How does a protein grip a surface where a cluster of negative charges lies beside an oily patch? Carboxylates need polar partners if they are to give up their water, while hydrophobic side chains need a close fit. That is the problem posed by this site on a non-specific serine/threonine protein kinase from Peptoniphilus, and our binder is a nanobody.

Target sequence, possibly one domain of the protein: MKVIKLNIPKEPQFFSSVRLLTSGLLMSYQLDFDQIEDVKAAVNEGLNIAMKHDCSLDIDLEYRISEEKVEIEISGFCPNVTDETSEETELAKTIINCLVDESRIEEDKLQLIINLV

Starting nanobody: QVQLQESGGGLVQAGGSLRLSCAASEHIFNNYALGWFRQAPGKEREFVAAIGRSGESTYYADSVKGRFTISRDNAKRTQYLQMSSLKPEDTAVYYCAAALYARMLNNPILIDYWGQGTQVTVSS

A model of the two together, with the target as the first chain:
């Protein structure tokens, strides 16, 4: 298992750097161009959700890559946020769930799972 | 202004084949994943197939896997749905659809553009 960690400020100007890293990490696996674009879009939606939370100034990302799957964790979410049912947030969750094989939002993070096999 | 235009529908015998075409505007063809939905009388629209912007990823509903093939022709800015081994239950209006990503075509609320539809009727 390979682990790559990134910390960025909660500022939209750094989202392109995350997308570039995501592309670079996934290029050497058996994912086609469309699949890599799907993952980048899911990560970007996760960053957009995290930007709505103001309990931290940073976003932590962790990529866990094995032969069977890629796991991506995005932190920077506030525990016990009661406004997660907004129409905009629900649409973003729907989009993320379509773009990856598994997704879930826990108390303080978003987890994405992409199967390699 | 027409952005997605279906053609190729018609009447076909069970077990037969038919190819649907969807011409897309340059903007849609270059920037969107494309796909097909269908709607039988009294039923909701259901996903049929999707193809990614590069043409590499394809997705199919379980009911059509192995019988239908989606493809893209970049020179003609057209997507195709090749339908084989047609059954009476394939009778429906078929709609071309576009969304930013191919996997979003699985959910009709995520569709940005719809065609006007073309009728496919499969007789027994």
């Amino acid at each position: 298992m390979k682990v790559i960690k990134l910390n960025i400020p909660k500022e939209p100007q750094f989202f392109s750097s995350v997308r570039l890293l995501t592309s670079g990490l996934l290029m050497s696996y058996q994912l086609d161009f469309d699949q890599i674009e799907d993952v980048k879009a899911a990560v970007n939606e996760g960053l957009n959700i995290a930007m709505k939370h103001d309990c931290s100034l940073d976003i932590d990302l962790e990529y866990r890559i094995s032969e069977e799957k890629v796991e991506i964790e995005i932190s920077g979410f506030c525990p016990n946020v009661t406004d997660e049912t907004s129409e905009e947030t629900e649409l973003a969750k729907t989009i993320i769930n379509c773009l990856v094989d598994e997704s879930r939002i826990e108390e303080d993070k978003l987890q994405l799972i992409i199967n390699l096999v | 202004q027409v952005q997605l235009q279906e053609s190729g529908g018609g009447l076909v015998q069970a077990g037969g084949s038919l190819r649907l075409s969807c011409a897309a505007s340059e903007h849609i063809f270059n920037n969107y994943a494309l796909g097909w939905f269908r709607q039988a009388p009294g039923k909701e629209r259901e996903f049929v197939a999707a193809i990614g912007r590069s043409g590499e990823s394809t997705y199919y509903a379980d009911s059509v896997k192995g019988r239908f093939t989606i493809s893209r022709d970049n020179a003609k800015r057209t997507q195709y749905l090749q339908m084989s081994s047609l059954k009476p239950e394939d009778t429906a209006v078929y709609y071309c659809a576009a969304a930013l990503y191919a996997r979003m075509l699985n959910n009709p609320i995520l569709i940005d553009y719809w065609g006007q539809g073309t009728q496919v009727t499969v007789s027994s």

Every structure here is a computer model, and every effect on binding is predicted from those models rather than measured. Numbering runs sequentially along each chain, without an antibody scheme.

At the start, the nanobody's CDR2 loop faces target D32, F33, D34 and E37, while CDR3 covers the helical patch around target I95, C98 and L99. Each mutant is made from, and compared with, the running best.

What happens when M104L puts a branched side chain in place of a flexible one in CDR3?

Result: The mutation is predicted to be helpful, and this mutant becomes the running best. Methionine rests against target L99, whereas leucine also reaches I95 and C98. Its shape probably fits this hydrophobic patch more closely.

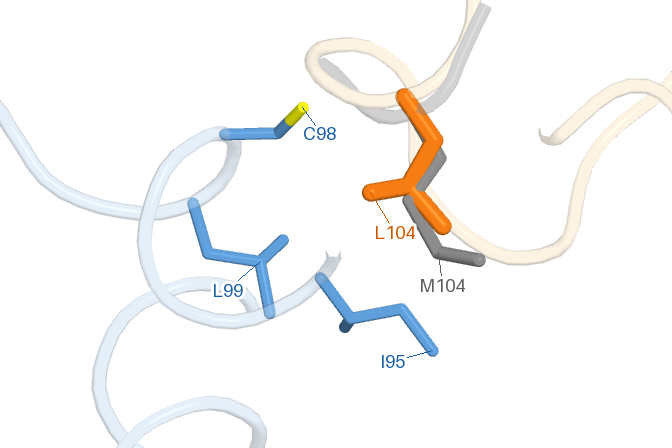
M104L beside target I95, C98 and L99, with the old side chain gray, the new one orange and target residues blue. These views use one predicted model apiece and draw its polar contacts as dashes; the discussion ignores those that don't recur across predictions.

What about an aromatic ring farther along CDR3, with L110F?

Result: It is predicted to be very harmful, so leucine stays. L110 lies against target T94 and I95, but the mutant cannot be placed reliably. A rigid ring may fit this spot poorly, hydrophobic though it is.

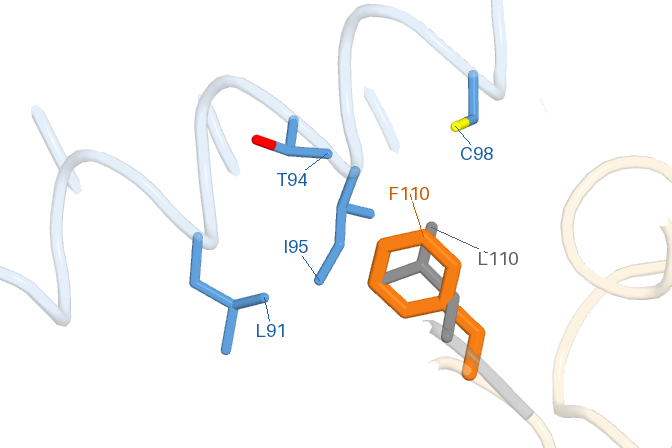
L110F beside target L91, T94, I95 and C98.

How does a mutant fare with A33G in CDR1, E56H in CDR2 and N106L in CDR3?

Result: The trio is predicted to be helpful and is carried forward. Histidine keeps the contact with target D32 and removes a negative charge beside it, though hydrogen bonds to F33 and D34 go. The backbones of binder A102 and R103 gain hydrogen bonds to target D38. Binder G33 and L106 make no steady contact, so relief of repulsion is plausible, but no mutation is tested alone.

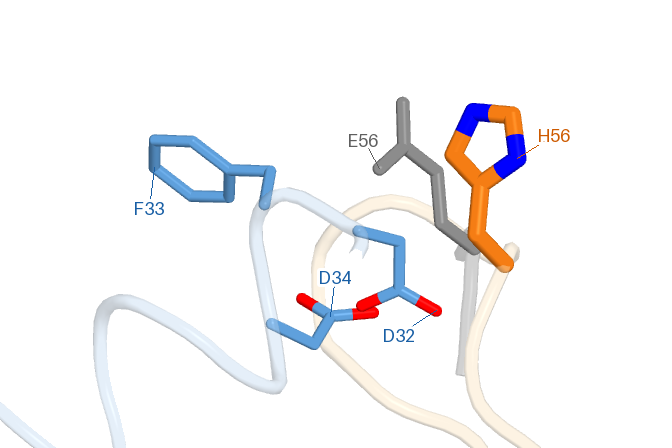
E56H beside target D32, F33 and D34.

What does S54R do by bringing a positive charge toward the acidic cluster?

Result: This mutation is predicted to be strongly harmful. Arginine keeps the contact with target F33 and the backbone hydrogen bond to D34, but loses serine's side-chain bond to D34. CDR3 also loses contacts with target D38, T94 and C98, suggesting that the whole binder shifts.

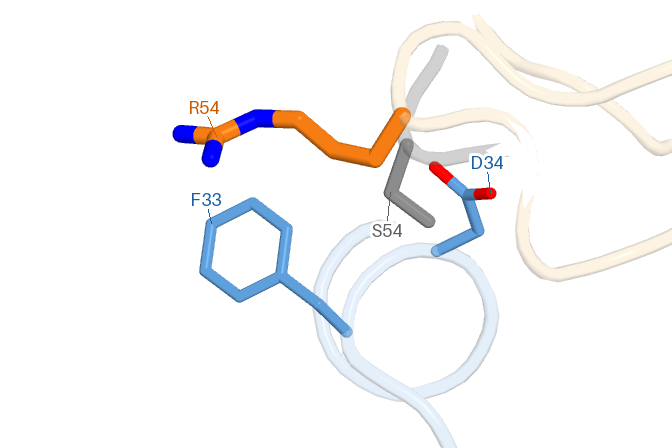
S54R beside target F33 and D34.

Suppose L110S makes that CDR3 side chain small and polar?

Result: A harmful effect is predicted. Leucine presses against target T94, I95 and C98, while serine only grazes the latter two, and binder L104 loses C98 as well. Serine probably leaves the patch poorly covered.

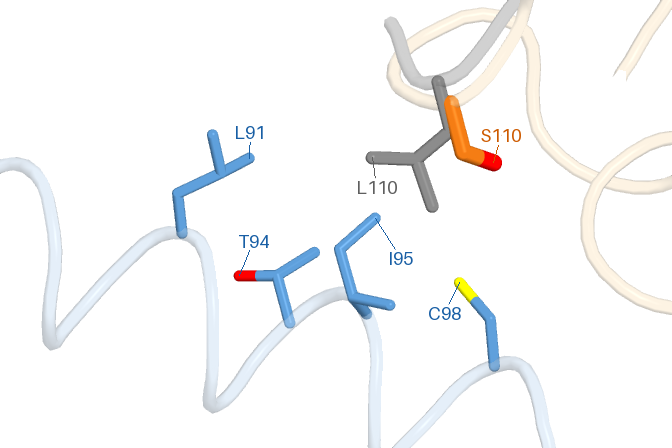
L110S beside target L91, T94, I95 and C98.

What follows when S54V and S57R replace both CDR2 serines?

Result: Together they are predicted to be very harmful, and no dependable complex emerges. Binder S54 hydrogen-bonds to target D34, and S57 to D32. Losing those hydroxyls may matter, but we cannot divide the blame.

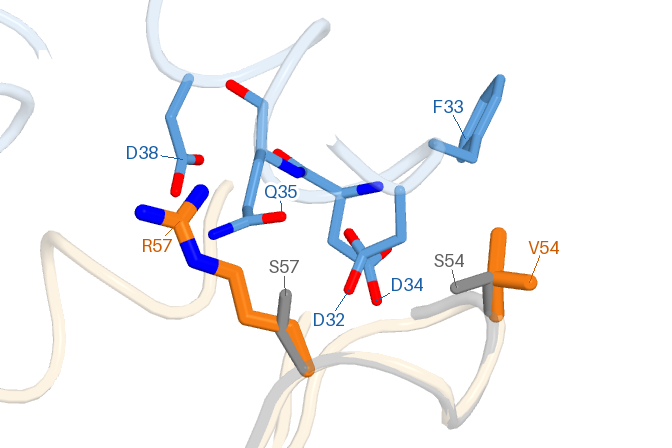
S57R and S54V laid onto the earlier pose, near target D32, F33, D34, Q35 and D38.

And if R53V is paired with S57Y?

Result: The pair is predicted to be harmful. Valine keeps the backbone bond to target D34 but loses F33. Tyrosine lies across target D32, D34 and Q35 without serine's hydrogen bonds. Binder S54 gains a bond to D32 but leaves F33, and H56 leaves D32, so the new contacts apparently fail to repay the losses.

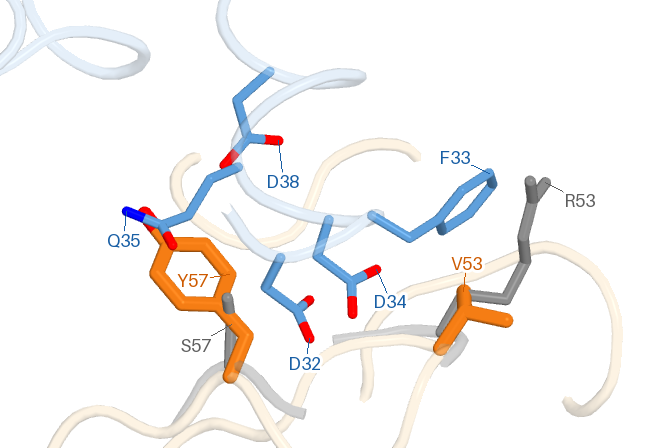
S57Y and R53V beside target D32, F33, D34, Q35 and D38.

What would you expect from G52A, S54N and N107I together?

Result: They are predicted to be severely harmful. Beforehand, binder G52 only brushes target D34, N107 brushes T94 and C98, and S54 hydrogen-bonds to D34. The mutant's placement is uncertain, so contacts cannot identify the cause.

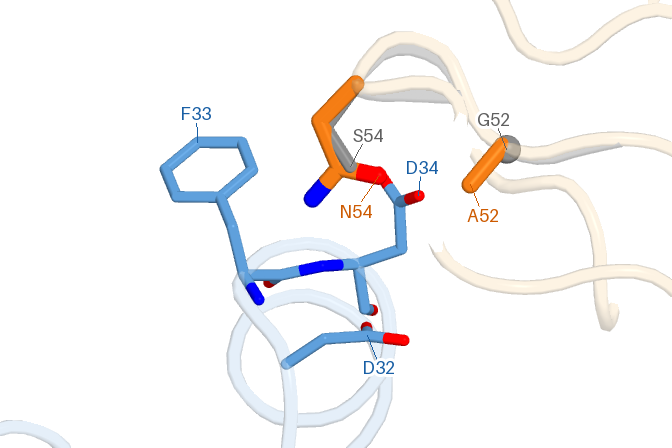
S54N and G52A laid onto the earlier pose, near target D32, F33 and D34.

How does a lone lysine, S54K, compare with serine?

Result: It is predicted to be very harmful, leaving no trustworthy binding arrangement. Serine touches target F33 and hydrogen-bonds to D34. A long, flexible cation seems a poor substitute, even beside an acid.

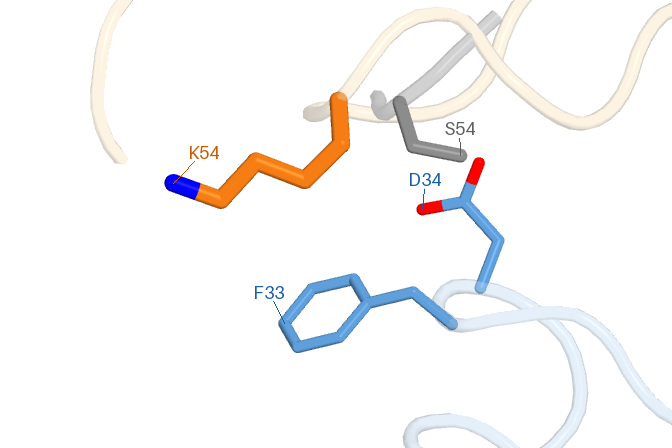
S54K beside target F33 and D34.

What do the neighboring mutations H56R and S57H do?

Result: A strongly harmful effect is predicted. Arginine scarcely reaches target D32, where histidine made contact. Binder H57 still bonds to D32 and touches Q35, but loses serine's hold on D34. Binder S54 leaves target F33 and CDR3 loses its backbone bonds to D38, suggesting that the seating of one loop affects the other.

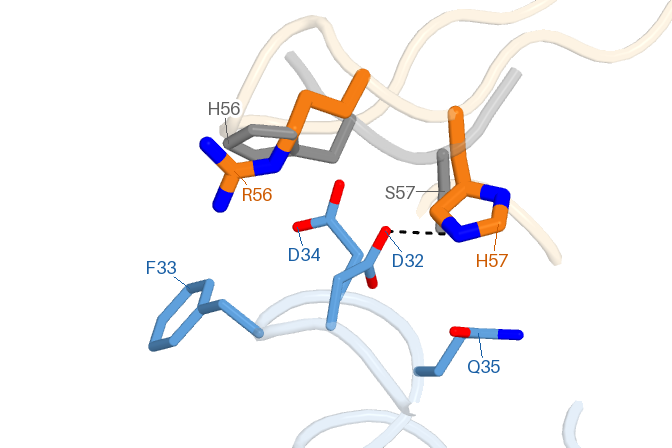
S57H and H56R beside target D32, F33, D34 and Q35.

What if Y101D trades a CDR3 ring for a carboxylate?

Result: The trade is predicted to be very harmful. Tyrosine spans target E37, A41 and L99, while the mutant finds no clear seat. Aspartate probably gives up that packing and also brings like charge toward target E37 and D38.

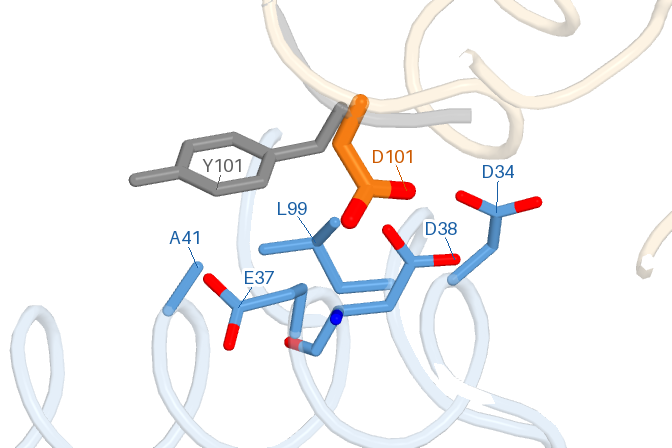
Y101D laid onto the earlier pose, near target E37, D38, A41 and L99.

Where do S54I, R103N and L110V take the design?

Result: This set is predicted to be severely harmful, with no reliable model of the complex. Binder R103 hydrogen-bonds to the backbone of target C98, L99 and V100 and forms a salt bridge with target D101. Shorter, neutral asparagine is unlikely to do both, but the lost hydroxyl at 54 and shorter chain at 110 may contribute.

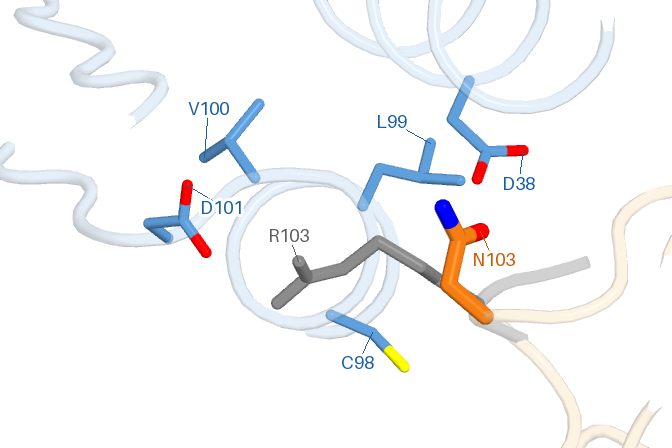
R103N laid onto the earlier pose, near target D38, C98, L99, V100 and D101.

What comes of reversing a CDR2 charge with R53E?

Result: The reversal is predicted to be very harmful. Arginine leans on target F33 and bonds through its backbone to D34. The mutant cannot be positioned with confidence, perhaps because target D34 and E37 repel glutamate.

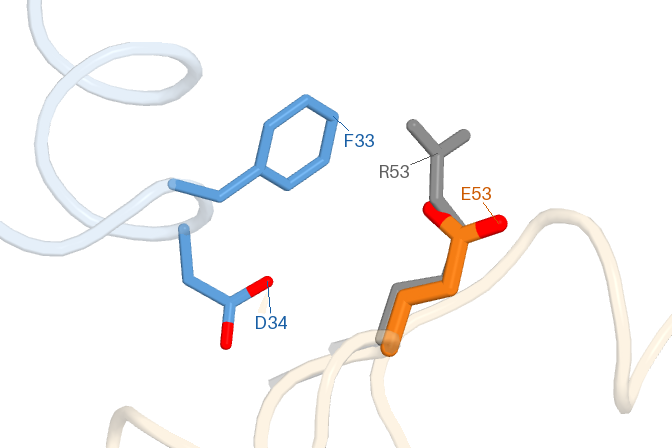
R53E laid onto the earlier pose, near target F33 and D34.

What happens when L104G removes a side chain altogether?

Result: Removal is predicted to be strongly harmful. Leucine sits against target C98 and L99, while glycine merely skims L99. Binder N107 picks up C98, but L110 loses T94. Lost hydrophobic cover and a looser loop are both plausible causes.

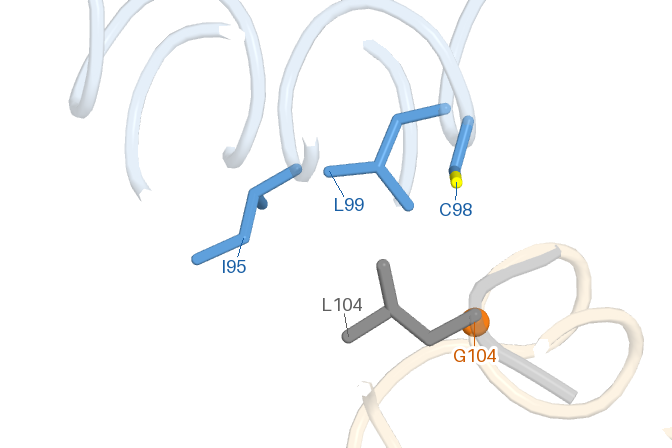
L104G beside target I95, C98 and L99.

How does CDR2 respond to the aromatic pair S54Y and H56F?

Result: The pair is predicted to be helpful and joins the running best. Tyrosine gives up serine's side-chain hydrogen bond but lies against target F33 and D34, and phenylalanine covers F33 as well as D32. The backbones of binder G55 and F56 gain bonds to D34. The rings may seat the loop so that its backbone cradles the carboxylate, though neither earns the credit alone.

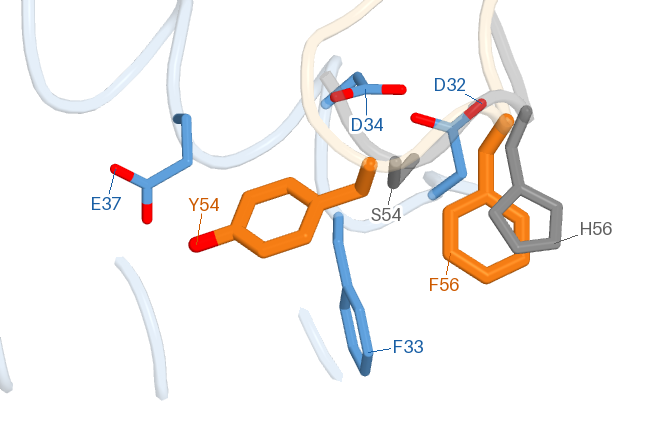
S54Y and H56F beside target D32, F33, D34 and E37.

What about exchanging two tyrosines, through Y54N and Y59H?

Result: These mutations are predicted to be very harmful. Asparagine adds a hydrogen bond to target D34 but abandons F33, and position 59 loses its faint contact with D38. Binder R53 gains a salt bridge to target E37, yet CDR3 loses its backbone bonds to D38 and its packing against V100. The added polar contacts apparently do not compensate.

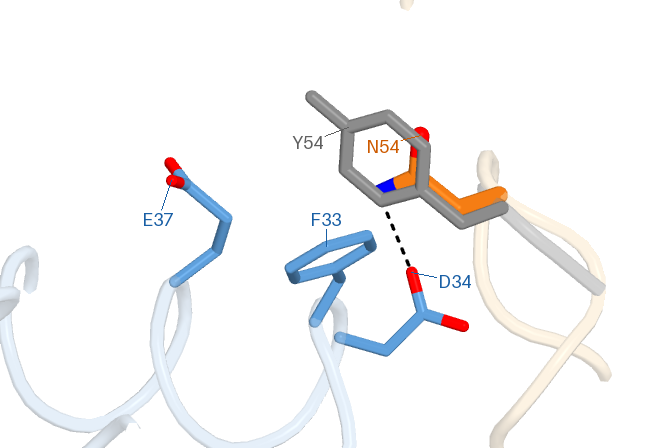
Y54N beside target F33, D34 and E37.

How does CDR3 take Y101K together with L104I?

Result: The combination is predicted to be severely harmful, and its placement is unresolved. Lysine replaces the ring lying on target E37, A41 and L99, while isoleucine moves the branch point of the side chain against C98 and L99. Either could spoil the fit.

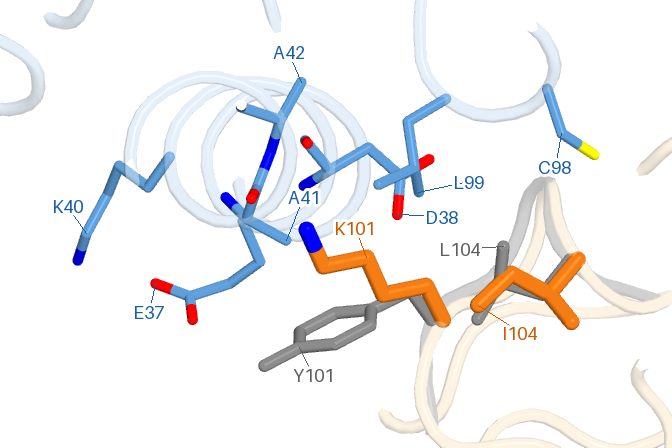
Y101K and L104I laid onto the earlier pose, near target E37, D38, A41, C98 and L99.

The overall best carries A33G, S54Y, E56F (by way of histidine), M104L and N106L. It is predicted to bind far better than the start, with a confidently modelled interface.

Its sequence: QVQLQESGGGLVQAGGSLRLSCAASEHIFNNYGLGWFRQAPGKEREFVAAIGRYGFSTYYADSVKGRFTISRDNAKRTQYLQMSSLKPEDTAVYYCAAALYARLLLNPILIDYWGQGTQVTVSS

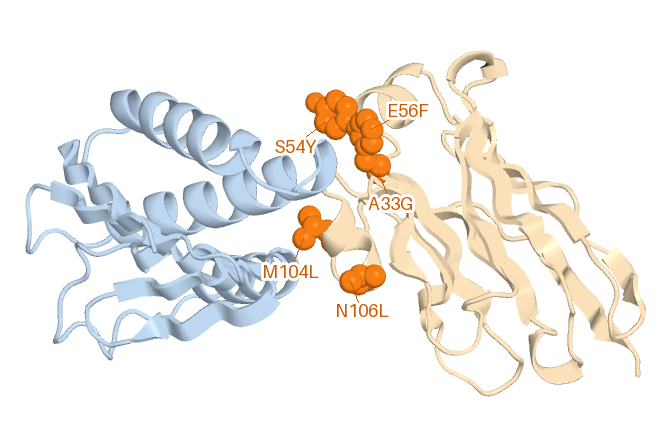
The final complex, with the target pale blue, the binder pale orange and side chains that differ from the start as orange spheres.

So what does this target want? In CDR2, the predictions favor a backbone that hydrogen-bonds to target D34 along binder positions 53 to 57, with aromatic rings at 54 and 56 together over target F33 and a small serine at 57 bonding to D32. In CDR3, they favor tyrosine at 101 across target E37, A41 and L99, and leucines at 104 and 110 on the hydrophobic patch. They also retain arginine at 103, reaching the target's backbone and its D101, although that position is never tested alone.

The predictions argue against acids at binder positions 53 and 101, and probably 56, against stripping back either leucine, and against phenylalanine at 110. They also disfavor arginine or lysine at 54, so an acidic site does not welcome positive charge at every position.